The surface that this nanobody covered on a cold shock domain-containing protein from Pseudomonas was a stretch of β-sheet with loops around it. Aromatic side chains stood out from the strands, with an aspartate among them, while several arginines and a lysine supplied positive charge in and around the loops. Every structure and binding outcome described here was computed, and nothing was measured.

The target sequence, which may be a single domain of the protein: MNDLLQGRVAWFDTDQAFGCILGANGVSFLLQGRHLLDPGTPPCRGQVYQFKPVYRKNAWWALQASPLLPLPDELTVGVPDDHPN

The starting nanobody, 121 residues long: QVQLVETGGGLVQPGGSLRLSCTASGFTSSSLTEHWVRQAPGKGLEWLSGITPKTGRTFYADSVKGRFTISRDNAKNTLYLQMNSLQPDDTAVYFCAKVVLDDDGDGRFYWGQGTQVTVSS

Here is the predicted structure of the unmutated complex.
């Protein structure tokens, strides 16, 4: 519980199964699809994710990542030019 | 031996432009993603932009969207960051990074040494 952080998905490329979660104060955590608790459900920009922060292979990663909320309303209402892939 | 080398940093006046380059050598595998990240004095790392070389898709942090443009020259194996409308708070060391899949299927980050950008009158 105390080792988990929350952040919002900044982007996720479904073809590469790779993306980024922005945590508090803009700290970035990298995300691979294989590290999702449910890899069959790709993250979308703006979703809030809970994850275990781990430093490995020269970067911070979001392991055991899972969504906390359904897609935020701001993602479903008038989405700007930024598109999740 | 893998290597990433950034060039193009320097001193520029507010409102000015710079183009950063990052040349990769020694990699035997293609990148999953490539990125620009900066570190201002006394601050942590700030992710700025990324590109997926296979698809050409690009991504930007809100703080630089519209001012910075990431691109690649595949023939030269070089990543670029075009920075326009620079302001003093863009002063930082700028790093390029390349993510490659390891044998275990996890991504591994490779970092350049960084290039200093200073925006000051």
């Amino acid at each position: 519980m105390n080792d988990l952080l929350q952040g919002r998905v900044a982007w996720f490329d479904t073809d590469q199964a790779f993306g980024c979660i922005l945590g508090a104060n803009g700290v970035s955590f990298l995300l691979q699809g294989r590290h999702l608790l449910d890899p069959g459900t790709p993250p979308c920009r703006g979703q809030v994710y809970q994850f275990k922060p781990v430093y490995r292979k020269n970067a911070w990663w979001a392991l055991q990542a899972s969504p906390l909320l359904p897609l935020p309303d701001e993602l479903t209402v008038g989405v700007p030019d930024d598109h999740p892939n | 031996q893998v290597q990433l080398v950034e060039t193009g940093g320097g001193l520029v006046q507010p409102g000015g432009s710079l183009r950063l380059s990052c040349t990769a050598s020694g990699f035997t595998s293609s990148s999953l993603t490539e990125h620009w990240v900066r570190q201002a004095p006394g601050k942590g790392l700030e992710w700025l932009s990324g590109i997926t070389p296979k698809t050409g898709r690009t991504f930007y942090a809100d703080s630089v969207k519209g001012r910075f443009t990431i691109s690649r020259d595949n023939a030269k194996n070089t990543l670029y960051l075009q920075m326009n409308s620079l302001q003093p708070d863009d002063t930082a060391v700028y790093f390029c990074a390349k993510v490659v899949l390891d044998d275990d299927g996890d991504g591994r980050f490779y970092w350049g040494q960084g290039t200093q950008v200073t925006v000051s009158s």

Residues are numbered sequentially along each chain, without an antibody numbering scheme. In the starting model, the binder's CDR1 and CDR2 loops lay against target W11, D13, Q16 and F18, and its CDR3 reached across to target Q32, R34 and the stretch from R56 to A59. A script chose the edits, applying each to the best design so far, against which the result was then judged.

The G105→S edit, in the binder's CDR3, seemed to hurt predicted binding. The glycine had made a backbone hydrogen bond to target Q32, and with serine there the binder could no longer be placed on the target with confidence. Glycine can adopt backbone angles that are awkward for other residues, so the loop may have needed that freedom, or may have lacked room for a side chain. The edit was dropped.

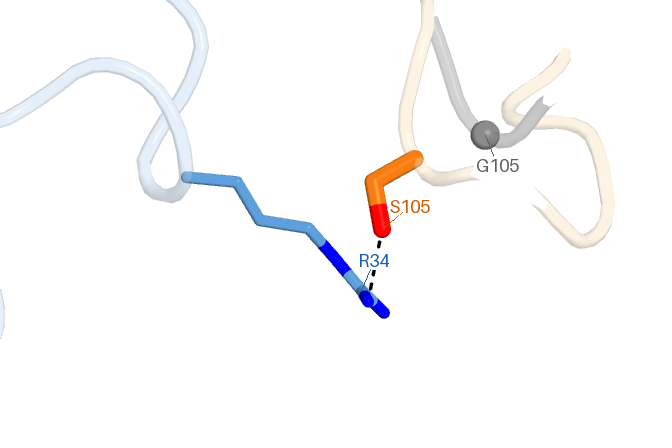
The binder's G105→S edit beside target R34, with the old residue in gray, the new one in orange and the target's residues in blue. The close-ups each come from a single predicted structure, whose polar contacts are dashed; the text counts only contacts that most of the models share.

The binder bearing T33→Y, in CDR1, was predicted to engage the target less tightly than the starting design. The threonine had rested against target F18, whereas the tyrosine design gave no dependable model of the complex. Aromatic rings often pair well, but only where there is space for both, and tyrosine may have been too large for the gap that threonine filled.

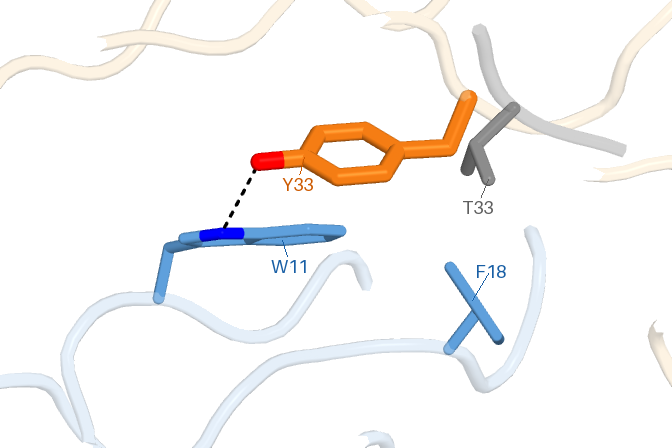
The binder's T33→Y edit with target W11 and F18.

According to the model, D106→Y in CDR3 probably impaired recognition of the target. The aspartate had formed salt bridges with target R34 and R56, hydrogen-bonded to target H35 and leaned on target K57. With tyrosine, the binder's position became too uncertain to read any new contacts. A plausible cause was the removal of a negative charge from a strongly positive neighborhood.

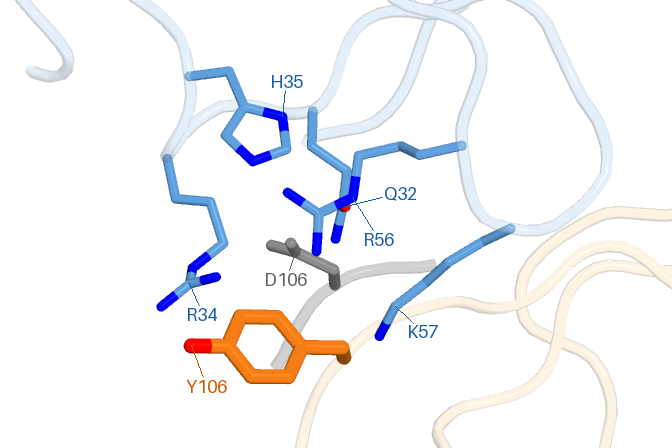
The D106→Y variant laid onto the earlier design's pose, with target Q32, R34, H35, R56 and K57.

For L101→N, also in CDR3, the computed change in binding was a decrease. The leucine had only grazed target Q32, yet replacing it with a polar asparagine left no trustworthy arrangement of the complex. The contacts did not explain this, although the leucine may have helped hold its own loop in shape. The starting design remained the best design so far.

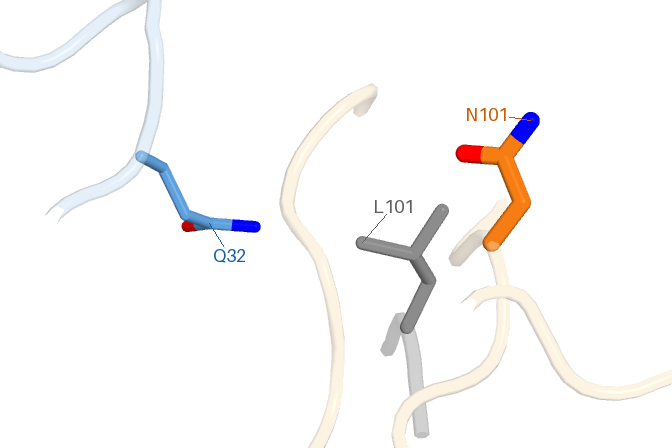
The binder's L101→N edit near target Q32.

After F109→A, near the end of CDR3, the binder was predicted to bind far more tightly. The phenylalanine had pressed against target L30, N58 and A59, while its backbone hydrogen-bonded to the backbone of target K57 and to N58. Alanine gave up L30 and A59 but kept the hydrogen bonds and the contact with N58. Elsewhere, binder T52 came into contact with target W11.

Losing hydrophobic contact usually sounds like a cost, but a side chain can touch its neighbors and still fit badly. The ring may have been crowding a place where the two backbones needed to lie close together. This became the best design so far, and A109 was carried forward.

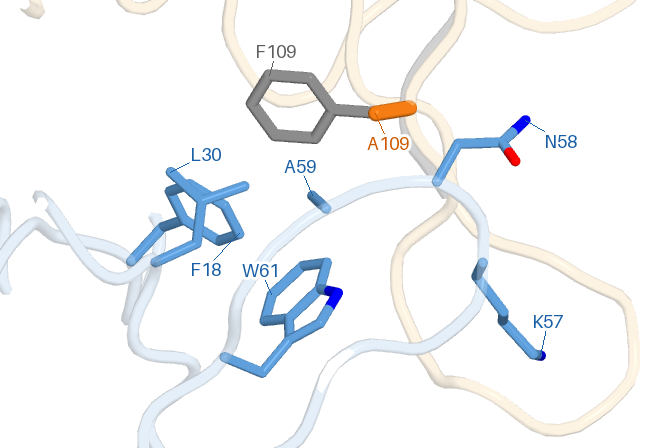
The binder's F109→A edit among target F18, L30, K57, N58, A59 and W61.

The R57→K edit, in the binder's CDR2, seemed to do little to predicted binding. Arginine had lain against target D13 and formed salt bridges with D13 and D15. Lysine lost the packing but kept the salt bridges, as one positive side chain standing in for another often can. With no clear gain, the arginine stayed.

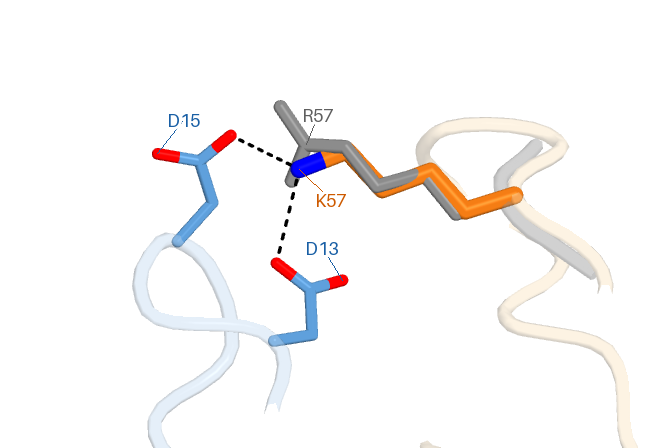
The binder's R57→K edit with target D13 and D15.

With R57→N, the binder was expected to engage the target about as tightly as the best design so far. The short, neutral asparagine replaced the salt bridges to target D13 and D15 with a hydrogen bond to D13. Together with the lysine design, this suggested that positive charge here contributed little overall, perhaps because water competes well for charged groups at the rim of an interface. This edit was also set aside.

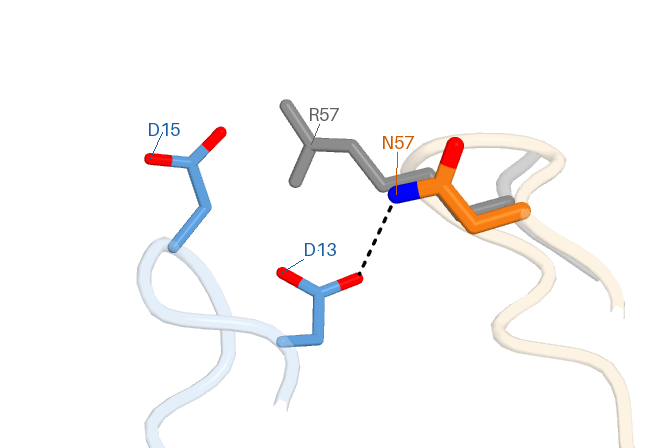
The binder's R57→N edit with target D13 and D15.

The model indicated that T52→F, in CDR2, probably enhanced recognition of the target. Threonine had touched target W11, D13 and Q16 and made a hydrogen bond to D13. Phenylalanine could not make that bond, but it kept the packing and extended it to target F18. Covering more of the target's exposed aromatic surface apparently outweighed the lost polar interaction. The design carrying T52→F/F109→A became the best design so far.

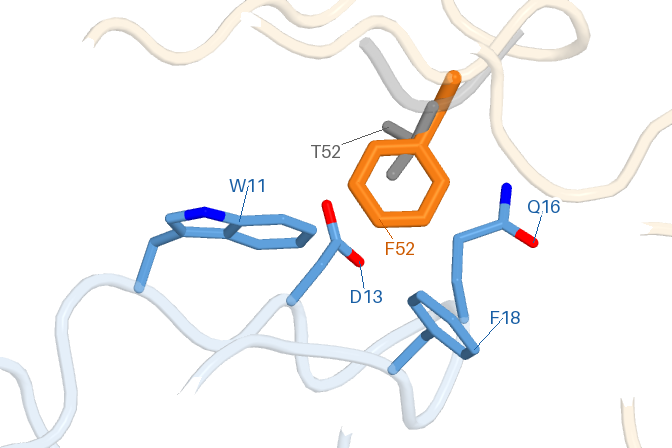
The binder's T52→F edit with target W11, D13, Q16 and F18.

The predicted effect of F52→A was a drop in binding. Where the ring had lain against target W11, D13, Q16 and F18, alanine's methyl group only brushed D13 and Q16. Binder L32 picked up a backbone hydrogen bond to target Q16, which evidently did not compensate. The same substitution had been favorable at position 109, but here it seemed to remove a ring that fitted well.

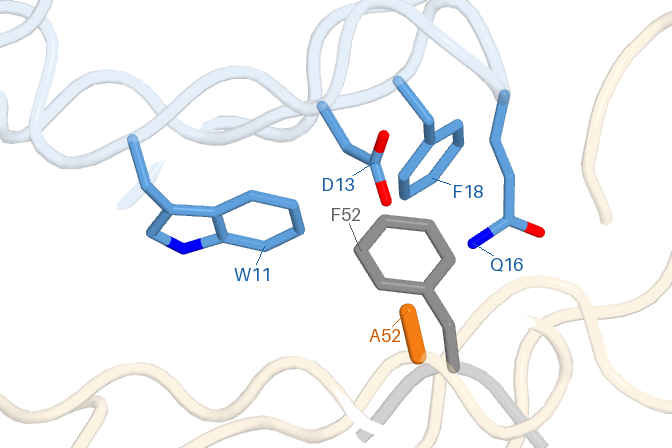
The binder's F52→A edit with target W11, D13, Q16 and F18.

After L32→F, in CDR1, the binder was predicted to bind far more loosely. Leucine had nestled against target Q16 and F18, and with phenylalanine the model found no convincing way to seat the binder. Binder F52 already touched those same target residues, so another rigid ring may have overfilled the area. The leucine was retained.

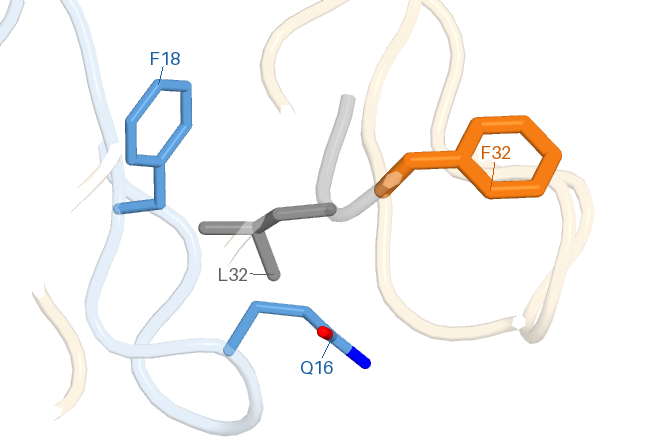
The binder's L32→F edit beside target Q16 and F18.

The F52→I edit appeared to weaken modelled binding. Isoleucine stayed in contact with target D13 and Q16 but lost W11 and F18, while the binder's framework residue W47 gained a contact with target S28. Hydrophobic character alone therefore seemed insufficient at position 52. A shorter, branched side chain did not reach the target's aromatic residues as the flat phenyl ring had.

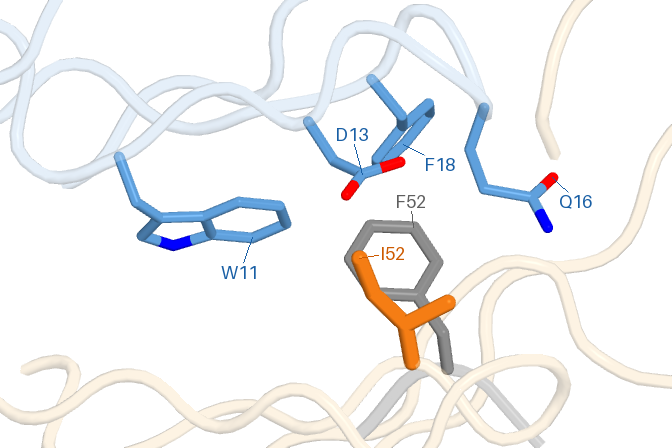
The binder's F52→I edit with target W11, D13, Q16 and F18.

The binder bearing F52→Y was computed to hold the target far less tightly than the best design so far. Tyrosine still met target W11, D13 and Q16, but packing against F18 gave way to a hydrogen bond with that residue's backbone. Binder W47 again picked up target S28. The added hydroxyl may have pushed the ring out of its preferred seat, or been costly to strip of water, though the contacts alone did not account for so large a loss.

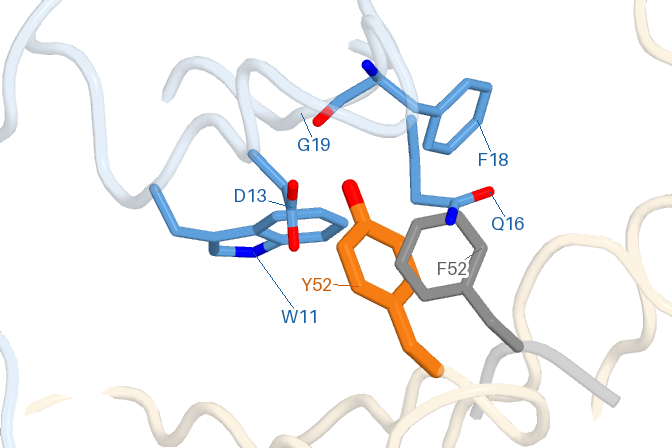
The binder's F52→Y edit with target W11, D13, Q16, F18 and G19.

Per the model, K54→Q in CDR2 probably left recognition of the target intact. In the best design so far the lysine only skimmed target Q16, and glutamine did the same. A side chain so loosely involved presumably had little to lose by giving up its charge. The edit was not carried forward.

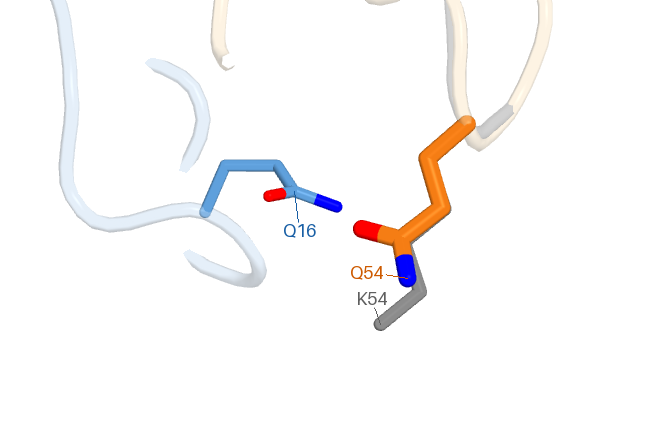
The binder's K54→Q edit near target Q16.

For F52→N, predicted binding went down. Asparagine made hydrogen bonds to target D13 and Q16 and sat against Q16, but the contacts with target W11 and F18 disappeared. Hydrogen bonds at an interface largely replace bonds to water, so they may have returned less than the ring had by burying nonpolar surface. Of the residues tried at position 52, only phenylalanine packed against both W11 and F18, and it stayed.

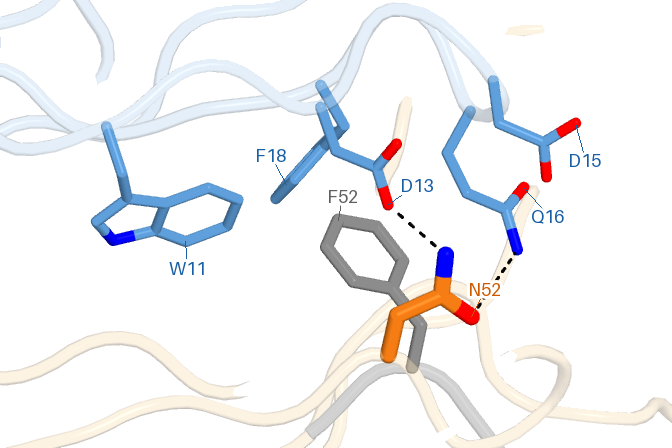
The binder's F52→N edit with target W11, D13, D15, Q16 and F18.

After F59→S, in CDR2, the binder's expected grip on the target was far looser. Phenylalanine had lain against target W11, and serine still touched it, so the contact partners alone did not explain the result. The likely difference was the extent of that contact, since a small polar side chain covers much less of a tryptophan than a phenyl ring does. F59 was kept.

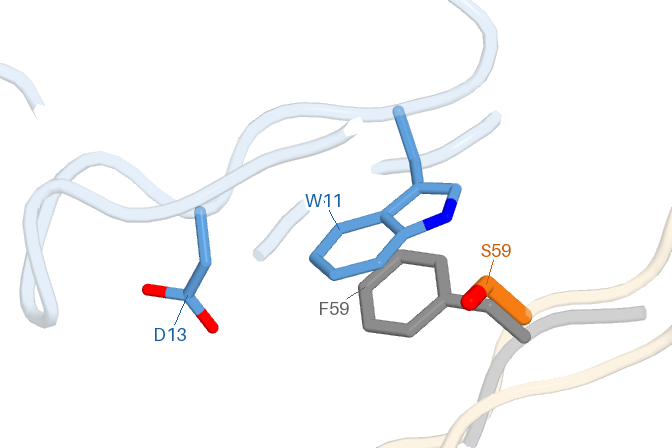
The binder's F59→S edit with target W11 and D13.

The D104→Y edit, in CDR3, seemed to hurt binding in the prediction. Tyrosine preserved the backbone hydrogen bond to target R34 but could not keep the aspartate's salt bridge with target K57. The effects spread along the loop: binder D102 stopped packing against target K57, binder G105 lost its backbone hydrogen bond to target R34, and binder D106 lost its hydrogen bond to target H35. D106 did form a new salt bridge with K57, but that was apparently too little to offset the missing charge and the disturbed loop.

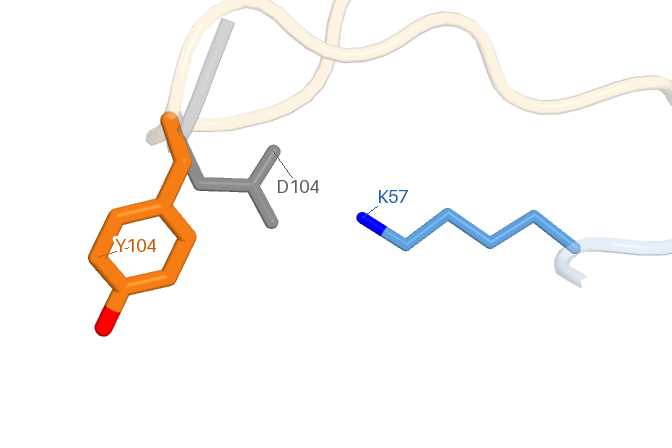
The binder's D104→Y edit beside target K57.

The binder bearing D106→Y, this time on top of T52→F/F109→A, was predicted to engage the target less tightly than the best design so far. In this background the complex was clear enough to inspect. Tyrosine rested against target R34 and H35, but the salt bridges to R34 and R56, the hydrogen bond to H35 and the contact with K57 were gone. The same edit had now fared worse in both backgrounds, supporting the idea that this basic patch suited a carboxylate better than a neutral ring.

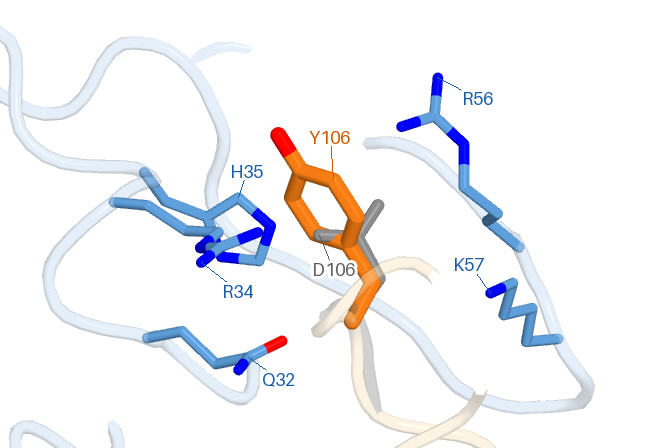
The binder's D106→Y edit among target Q32, R34, H35, R56 and K57.

By the model's account, D104→Q probably impaired recognition of the target. Glutamine kept the backbone hydrogen bond to target R34 and lost the salt bridge to target K57. As with tyrosine at this position, binder D106 gained a salt bridge with K57 while losing its bond to target H35, and binder D102 no longer packed against K57. Because such different neutral side chains had similar effects, the missing charge was a likelier cause than the bulk of a ring.

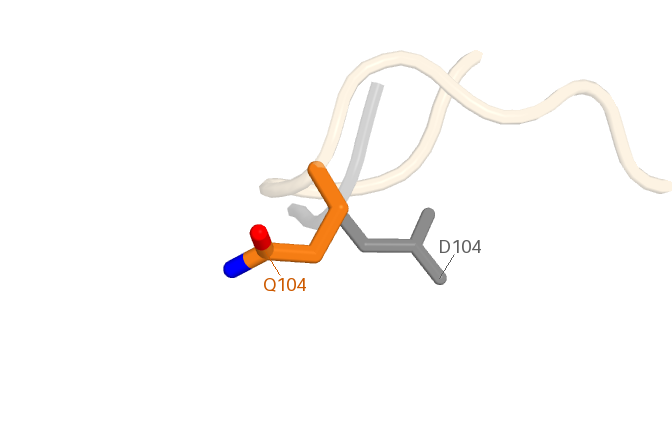
The D104→Q edit, with the old binder laid onto the new pose and no target residue near enough to be drawn.

The computed change for A109→W, in CDR3, was a large decrease in binding. Alanine had sat against target N58, with its backbone hydrogen-bonded to target K57 and N58, whereas the tryptophan design could not be reliably positioned at all. This agreed with the earlier comparison against phenylalanine, suggesting that a large ring here obstructed the close approach of the backbones. The alanine stayed.

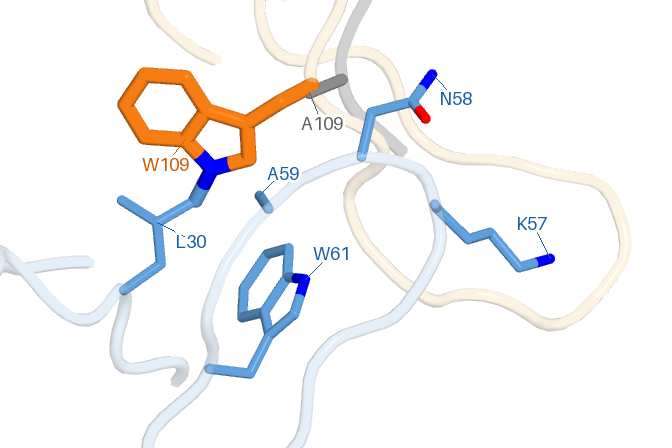
The binder's A109→W edit among target L30, K57, N58, A59 and W61.

The best design overall carried T52→F/F109→A. Its predicted binding was far better than that of the starting nanobody, with the larger step coming from F109→A, although the modelled interface was only moderately confident.

Its sequence: QVQLVETGGGLVQPGGSLRLSCTASGFTSSSLTEHWVRQAPGKGLEWLSGIFPKTGRTFYADSVKGRFTISRDNAKNTLYLQMNSLQPDDTAVYFCAKVVLDDDGDGRAYWGQGTQVTVSS

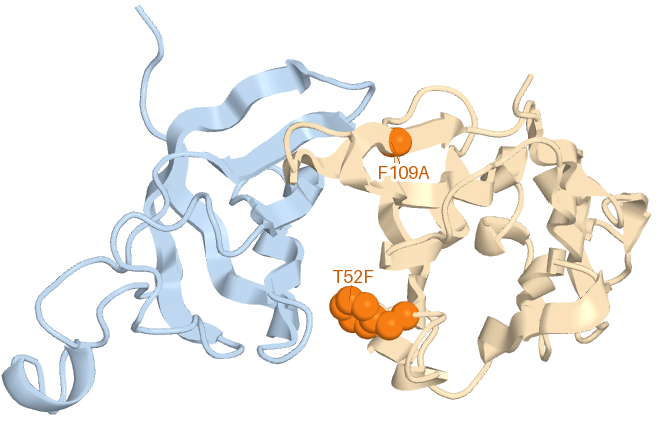
The whole final complex, with the target in pale blue, the binder in pale orange and the side chains that differ from the start as orange spheres.

Over the target's aromatic patch, the predictions favored closely fitted nonpolar side chains: phenylalanine at binder position 52 to span target W11 and F18, and another at position 59 against W11. Smaller, branched or polar replacements at 52 fell short, and even tyrosine was strongly disfavored. Beside target F18, binder L32 and T33 did better than the larger aromatic residues tried in their place. Binder positions 54 and 57 were more forgiving, and each could lose its positive charge with little predicted effect.

Against the target's basic patch, the predictions favored an acidic CDR3, with aspartate at binder position 104 facing target K57 and aspartate at 106 facing target R34, H35 and R56. They also favored keeping binder G105 and L101, possibly for the shape of the loop, and placing a small alanine at 109, where the binder's backbone met target K57 and N58. The edits to avoid were those that neutralized these aspartates, took the phenyl rings away from target W11, or put a bulky ring where the backbones came together.